# Substitutions in a minibinder against a Gillisia acyl-CoA thioester hydrolase

The starting design is a 71-residue minibinder that lays its third strand alongside a strand of its target, an acyl-CoA thioester hydrolase from an unclassified Gillisia, and rests its helix on the adjoining surface. All structures and binding effects described here are computed, not measured.

Target sequence: MKSHQTYVKVRYAETDQMGVVHHGNYAQYLEMARIDWLEELGVSYGSMEKDGIMLPVYVMSFKFLQPAHFEDTLRIETKLMELPRVKIGFEYTIYNQNEQLITTASTVLVFMDSITKRPVRCPQFLLEKLKD

Starting design: SKKEKLYKYTETIYDKNGKELVRLEAIYDEKGNVLEIYVKFSEGNVDLELIKNPSSVIMKFLKSLKEAIKQ

Modelled complex:
């Protein structure tokens, strides 16, 4: 599957007093990465929201292999799990600036109608870009 | 040479009607290092304001997640 790389510099607010990234802050790194992944295909969250489609998180999973620190530059490799139907899944691999493996993760999100709050199928325009 | 012992922490957060909203599972080692976290949101979007008495790495994770979800 097509992969995309996102670079994130760890900010002070994301770390504890020892300069180590709090585990929960990885969720925002994953969000940045999947937004970038979609934008590389020409798809934005903003355009989906104008079409009445939300993409909330259903499942998140993390394996923490070693800590990230304040001012690290994280390289996040994002891959699509499979062609989506109602859910879209991503796999993430996170490296630091020394190419050391920091964390692996995954998310599953659900396409939802923003008004009814019910699941819907992946928009046709996105599905067509994924099959190319 | 000795096998490292792992521990599992599980927390489930329910709505006012007793329906599961969020399920969290964490695996950690004897030194207290968190090795894995799994989170499932039963409704897709969850109002994390319902979380009371944050006291652990797990609750710090939920707080950080709340900030990311708002975006």
């Amino acid at each position: 599957m097509k992969s995309h790389q996102t670079y994130v510099k760890v900010r002070y607010a994301e770390t504890d007093q020892m300069g180590v990234v709090h585990h929960g802050n990885y969720a925002q790194y994953l969000e940045m990465a999947r937004i970038d992944w979609l934008e590389e295909l020409g798809v934005s969250y903003g355009s989906m929201e104008k079409d009445g489609i939300m993409l909330p998180v259903y499942v998140m999973s993390f394996k923490f292999l070693q800590p990230a620190h304040f001012e690290d530059t994280l390289r996040i490799e994002t891959k699509l799990m499979e062609l989506p139907r109602v859910k879209i899944g991503f796999e993430y691999t996170i490296y630091n600036q020394n190419e050391q493996l920091i964390t692996t993760a995954s998310t599953v999100l659900v396409f939802m109608d923003s008004i009814t709050k019910r699941p819907v199928r992946c928009p046709q325009f996105l599905l067509e870009k994924l099959k190319d | 040479s000795k096998k490292e012992k792992l521990y599992k922490y599980t927390e489930t957060i329910y709505d006012k009607n007793g329906k599961e909203l969020v399920r969290l599972e964490a695996i950690y080692d004897e030194k207290g290092n968190v090795l894995e976290i799994y989170v499932k949101f039963s409704e897709g979007n969850v109002d994390l304001e319902l979380i009371k008495n944050p006291s652990s790495v797990i609750m710090k994770f939920l707080k950080s997640l709340k900030e990311a979800i708002k975006q």

Target residues are labeled as such, and all others belong to the binder. Leu35, Ile37, Val39 and Phe41 form backbone hydrogen bonds with target Phe64, Phe62, Met60 and Tyr58, respectively. From the helix, Phe61, Ser64, Leu65 and Ala68 cover a patch comprising target His23, Gly24, Ala27, Gln28, Met60 and Phe62.

Round 1. Leu35 to Met and Ile37 to Met, both in the pairing strand, are together computed to be neutral. The backbone bonds persist, and Met37 still lies against target Phe62 while trading target Phe64 for target His23. Another hydrophobic side chain thus appears acceptable here, but the starting design remains the running best.

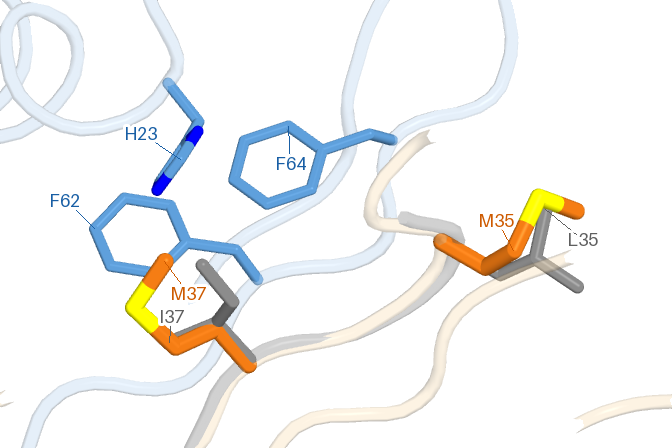
Leu35 to Met and Ile37 to Met beside target His23, Phe62 and Phe64, with old side chains gray, new ones orange and target residues blue. Here and below, any dashes link polar atoms that lie close in one sampled model; the discussion ignores those that don't recur across predictions.

Round 2. Tyr7 to Glu, in the first strand, is expected to make little difference and is not kept. Neither side chain has a persistent contact with the target.

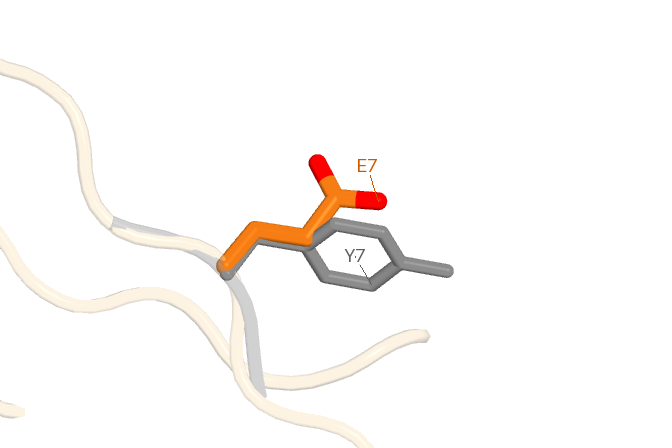
Tyr7 to Glu, with no target residue near enough to draw.

Round 3. Leu35 to Arg is computed to be neutral and is set aside. Either residue bonds to target Phe64 through the backbone, which probably explains why leucine, methionine and arginine all serve.

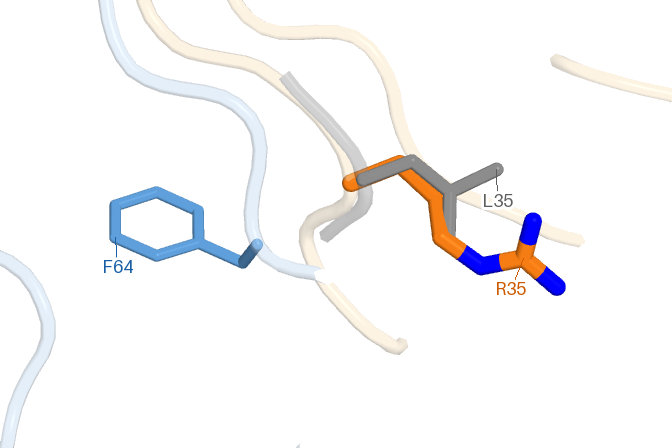
Leu35 to Arg beside target Phe64.

Round 4. Combining Glu36 to Met with Ile37 to Asn is expected to hurt greatly. In the running best, Glu36 rests on target Lys63 and Ile37 on target Phe62 and Phe64, whereas the variant cannot be placed reliably on the target. A polar amide facing aromatic rings is a plausible cause, although neither substitution is tested alone.

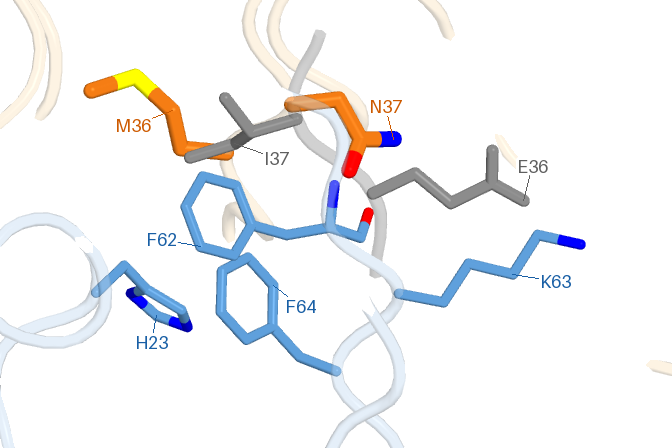
Glu36 to Met and Ile37 to Asn, laid onto the earlier pose, with target His23, Phe62, Lys63 and Phe64.

Round 5. No appreciable change is computed for Lys40 to Arg in the pairing strand, so lysine stays. Both long, positively charged side chains lie along target Tyr58 and Val59.

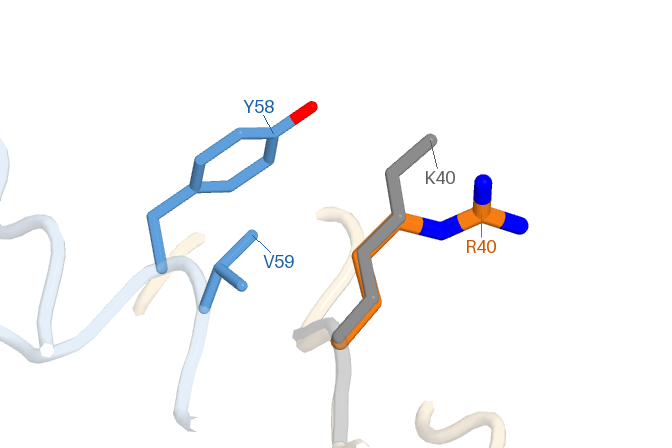
Lys40 to Arg beside target Tyr58 and Val59.

Round 6. In the helix, Lys60 to Arg is expected neither to help nor to hurt and is not retained. Each residue only grazes target His22.

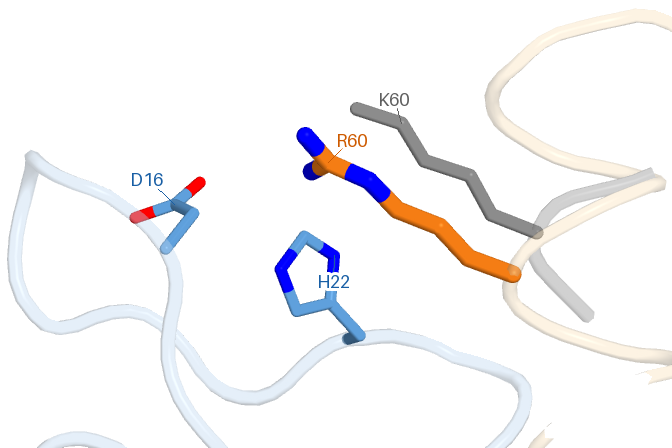
Lys60 to Arg near target Asp16 and His22.

Round 7. Ser55 to Pro, also in the helix, is computed to be favorable and enters the running best. Neither residue steadily touches the target at this stage. Elsewhere, Ser64 gains contact with target His22 and replaces its packing against target Gly24 with a hydrogen bond to that residue's backbone, while Ala68 leaves target Ala27. Proline restricts the backbone and may adjust how the helix sits, but direct contacts do not explain the gain.

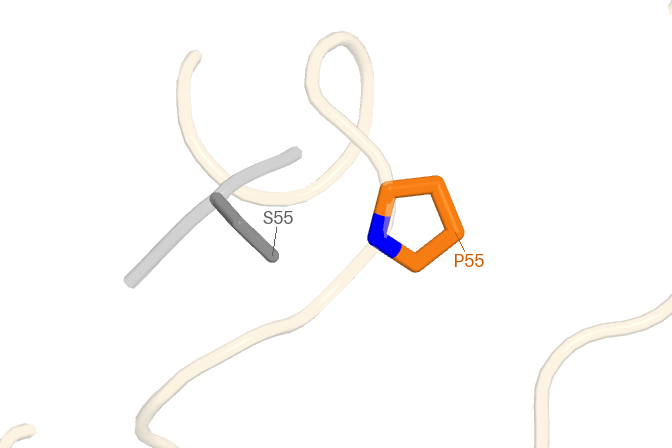
Ser55 to Pro, with the old binder laid onto the new pose and no target residue near enough to draw.

Round 8. Tyr38 to Lys and Phe41 to Tyr, in the pairing strand, are together expected to help, and both are carried forward. Tyr38 leans on target Val59, which Lys38 merely brushes. Tyr41 keeps the backbone bond and the contact with target Val57, but packs against target Tyr58 in place of target Met60. The binder shifts: Val39 meets target Met60, Val46 reaches target Met112 and Glu43 hydrogen-bonds to target Tyr58. These gains seem to outweigh the withdrawal of Phe61 from target His23 and Gly24 and of Ser64 from target His22.

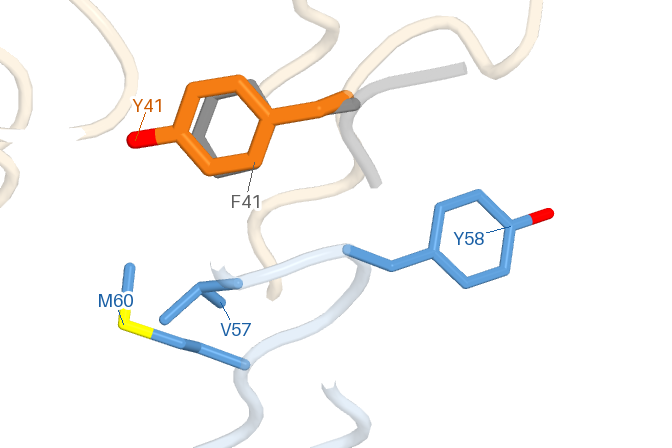
Phe41 to Tyr beside target Val57, Tyr58 and Met60.

Round 9. Leu35 to Ala with Ile37 to Arg is computed to be strongly unfavorable. The original residues pair with target Phe64 and Phe62, but no dependable placement emerges for the variant. Because position 35 tolerates other substitutions, suspicion falls on the charge introduced against these aromatic rings at position 37, in line with round 4.

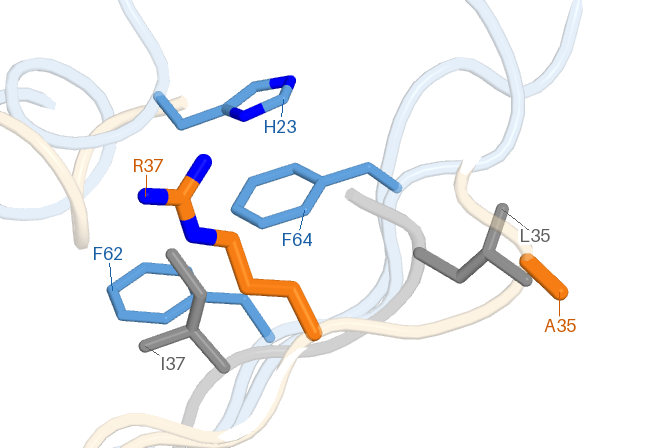
Leu35 to Ala and Ile37 to Arg, laid onto the earlier pose, with target His23, Phe62 and Phe64.

Round 10. Tyr41 to Phe, with Lys38 left in place, is expected to hurt greatly. Phe41 keeps its backbone bond to target Tyr58 but no longer packs against it. The binder shifts, Glu43 loses target Tyr58, Val39 loses its packing on target Met60, and Phe61 returns to target His23 and Gly24. In this sequence the hydroxyl appears to favor the round 8 arrangement, which points to Tyr41 as the source of that gain.

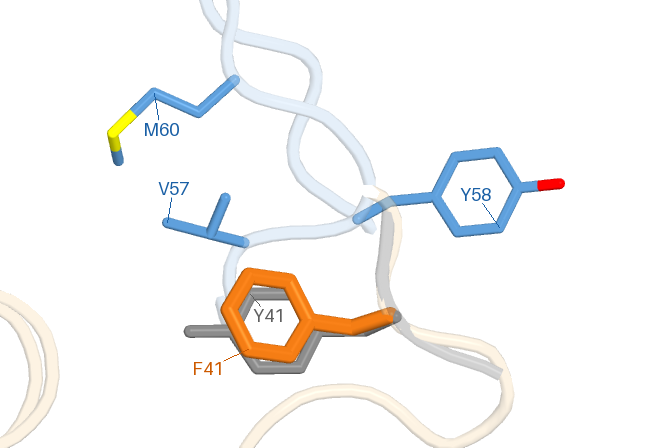
Tyr41 to Phe beside target Val57, Tyr58 and Met60.

Round 11. Val34 to Gln, in the loop before the pairing strand, is computed to be highly unfavorable. Valine sits against target His23 and Phe64. Glutamine adds a hydrogen bond to the histidine but gives up the phenylalanine, and Ile37 stops packing against target Phe62. The polar bond apparently cannot replace the hydrophobic contacts.

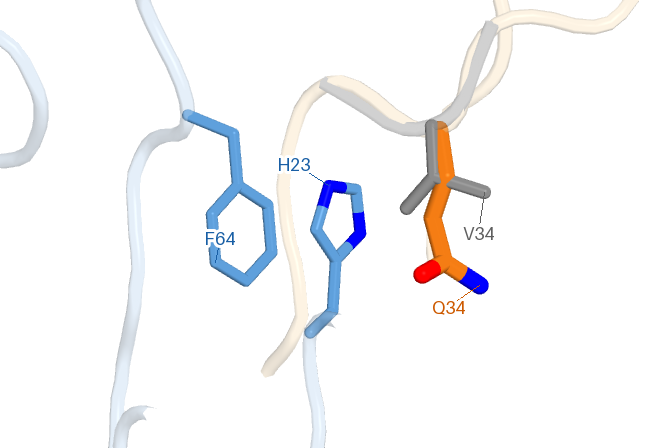
Val34 to Gln beside target His23 and Phe64.

Round 12. Glu36 to Gln in the strand and Leu48 to Ala in the helix are jointly expected to hurt. Gln36 loses the negative charge but stays against target Lys63. Leu48 reaches target Met54 and Lys117, whereas the short alanine makes no lasting contact. Lost packing is a likely cause, though the charge may also matter.

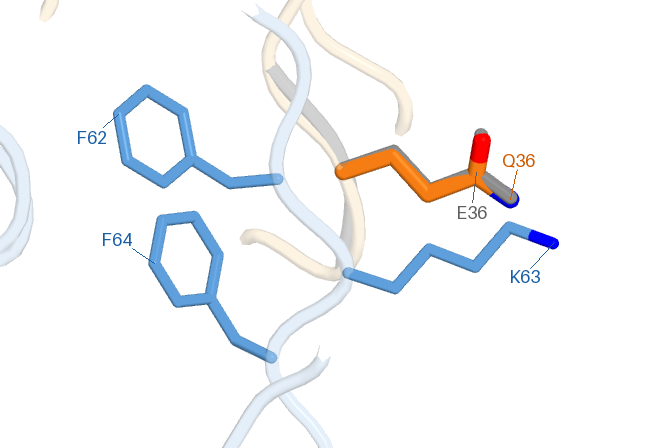
Glu36 to Gln beside target Phe62, Lys63 and Phe64.

Round 13. The combination of Glu36 to Asp and Leu62 to Glu is computed to be unfavorable. Asp36 forms a salt bridge with target Lys63. In the helix, Glu62 keeps leucine's contact with target His23 and adds hydrogen bonds to its side chain and backbone. These contacts do not account for the result, although stripping water from a carboxylate may cost more than the new bonds return.

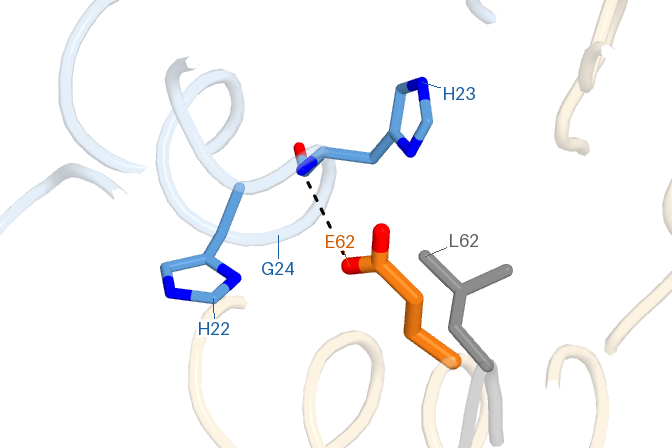
Leu62 to Glu beside target His22, His23 and Gly24.

Round 14. Ile51 to Val, in the helix, is expected to have little effect, and isoleucine stays. The smaller side chain still reaches target Pro56. Val34 parts from target His23 and Val46 from target Met112, without evident cost.

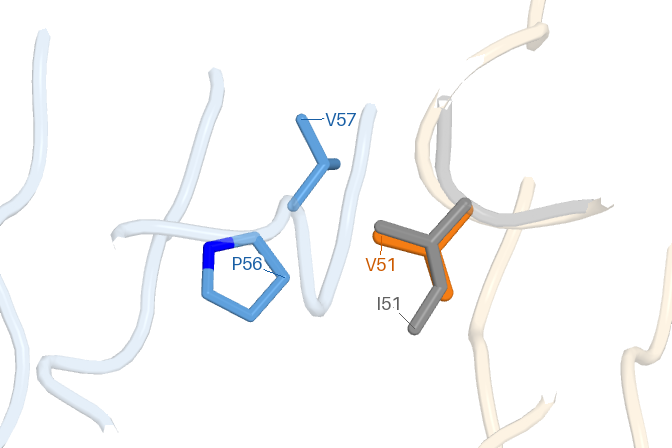
Ile51 to Val beside target Pro56 and Val57.

Round 15. The helix substitutions Pro54 to Thr and Met59 to Lys are computed to be favorable, and both join the running best. Thr54 keeps proline's contact with target Met60 and adds target Ala27. Lys59 lies along target His22 as methionine does, and its amino group also hydrogen-bonds to target Asn25. Leu48 gains target Pro56 and Ile51 gains target Val57, while Val34, Val39 and Ile58 lose packing against target His23, Met60 and Phe62, respectively. A better-seated helix may explain the gain, which cannot be assigned to either substitution.

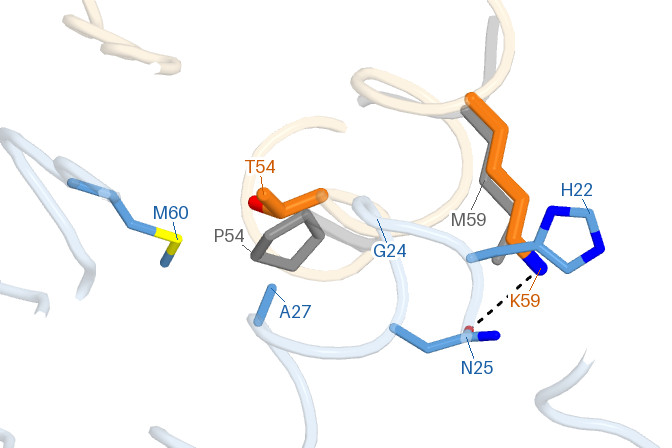
Pro54 to Thr and Met59 to Lys with target His22, Gly24, Asn25, Ala27 and Met60.

Round 16. Lys38 to Arg with Tyr41 to Phe is computed to be neutral and is not adopted. Arg38 hydrogen-bonds to target Ser61, which lysine only skims. Unlike in round 10, Phe41 keeps tyrosine's packing against both target Val57 and Tyr58. The hydroxyl therefore seems dispensable when that packing survives, whether owing to Arg38 or to the round 15 substitutions.

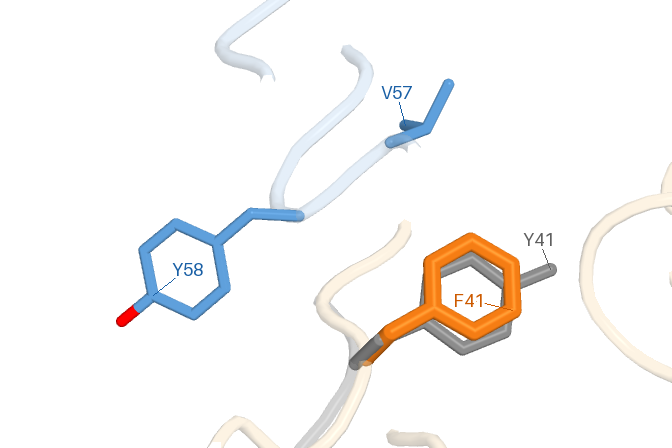
Tyr41 to Phe beside target Val57 and Tyr58.

Round 17. Tyr41 to Arg is expected to hurt. Arginine retains the backbone bond and packing with target Tyr58 but loses target Val57. Although Val34 regains target His23, Leu48 and Ile51 both leave target Pro56, and Leu48 also leaves target Lys117. An aromatic ring probably supports this largely nonpolar region better than a flexible, charged chain.

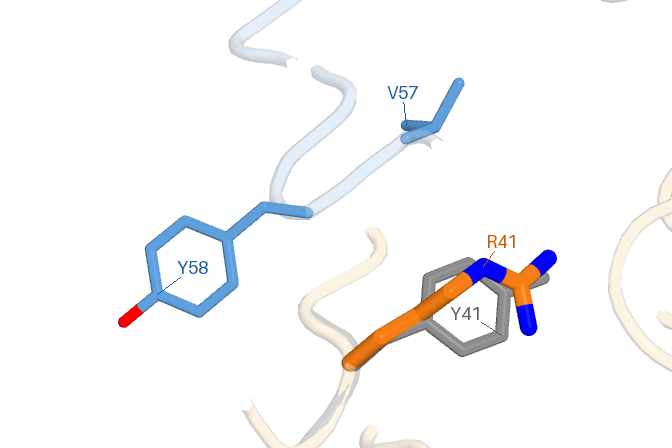
Tyr41 to Arg beside target Val57 and Tyr58.

The best design overall is that of round 15, which is predicted to be far more favorable than the start. It carries Tyr38 to Lys, Phe41 to Tyr, Pro54 to Thr, Ser55 to Pro and Met59 to Lys, and its interface is modeled with confidence.

Final design: SKKEKLYKYTETIYDKNGKELVRLEAIYDEKGNVLEIKVKYSEGNVDLELIKNTPSVIKKFLKSLKEAIKQ

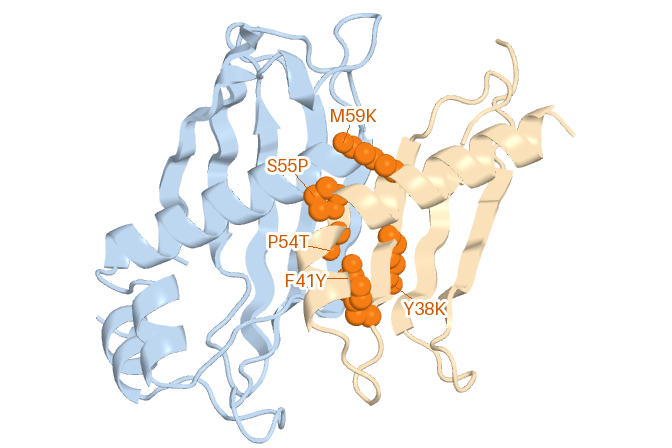
The final complex, with the target pale blue, the binder pale orange and side chains that differ from the start as orange spheres.

The predictions favor a binder that pairs its backbone with the target strand from Tyr58 to Phe64 and anchors both ends with side chains. At one end, positions 34 and 37 do best as hydrophobic residues facing target Phe62 and Phe64. At the other, position 41 calls for an aromatic ring against target Val57 and Tyr58, most dependably tyrosine, with Glu43 nearby bonding to target Tyr58 and Lys87. Positions 7, 35, 40 and 60 appear to allow some latitude.

Along the helix, the predictions favor aliphatic residues at 48 and 51 near target Met54 and Pro56, Thr54 and Pro55 by target Ala27, Lys59 reaching target Asn25, and leucine at 62 against target His23. They disfavor glutamine at 34, arginine at 41 and, on the evidence of paired substitutions only, polar or charged residues at 37, alanine at 48 and glutamate at 62. Exchanging a nonpolar side chain for a polar one appears worthwhile only at some positions, even when it adds a hydrogen bond.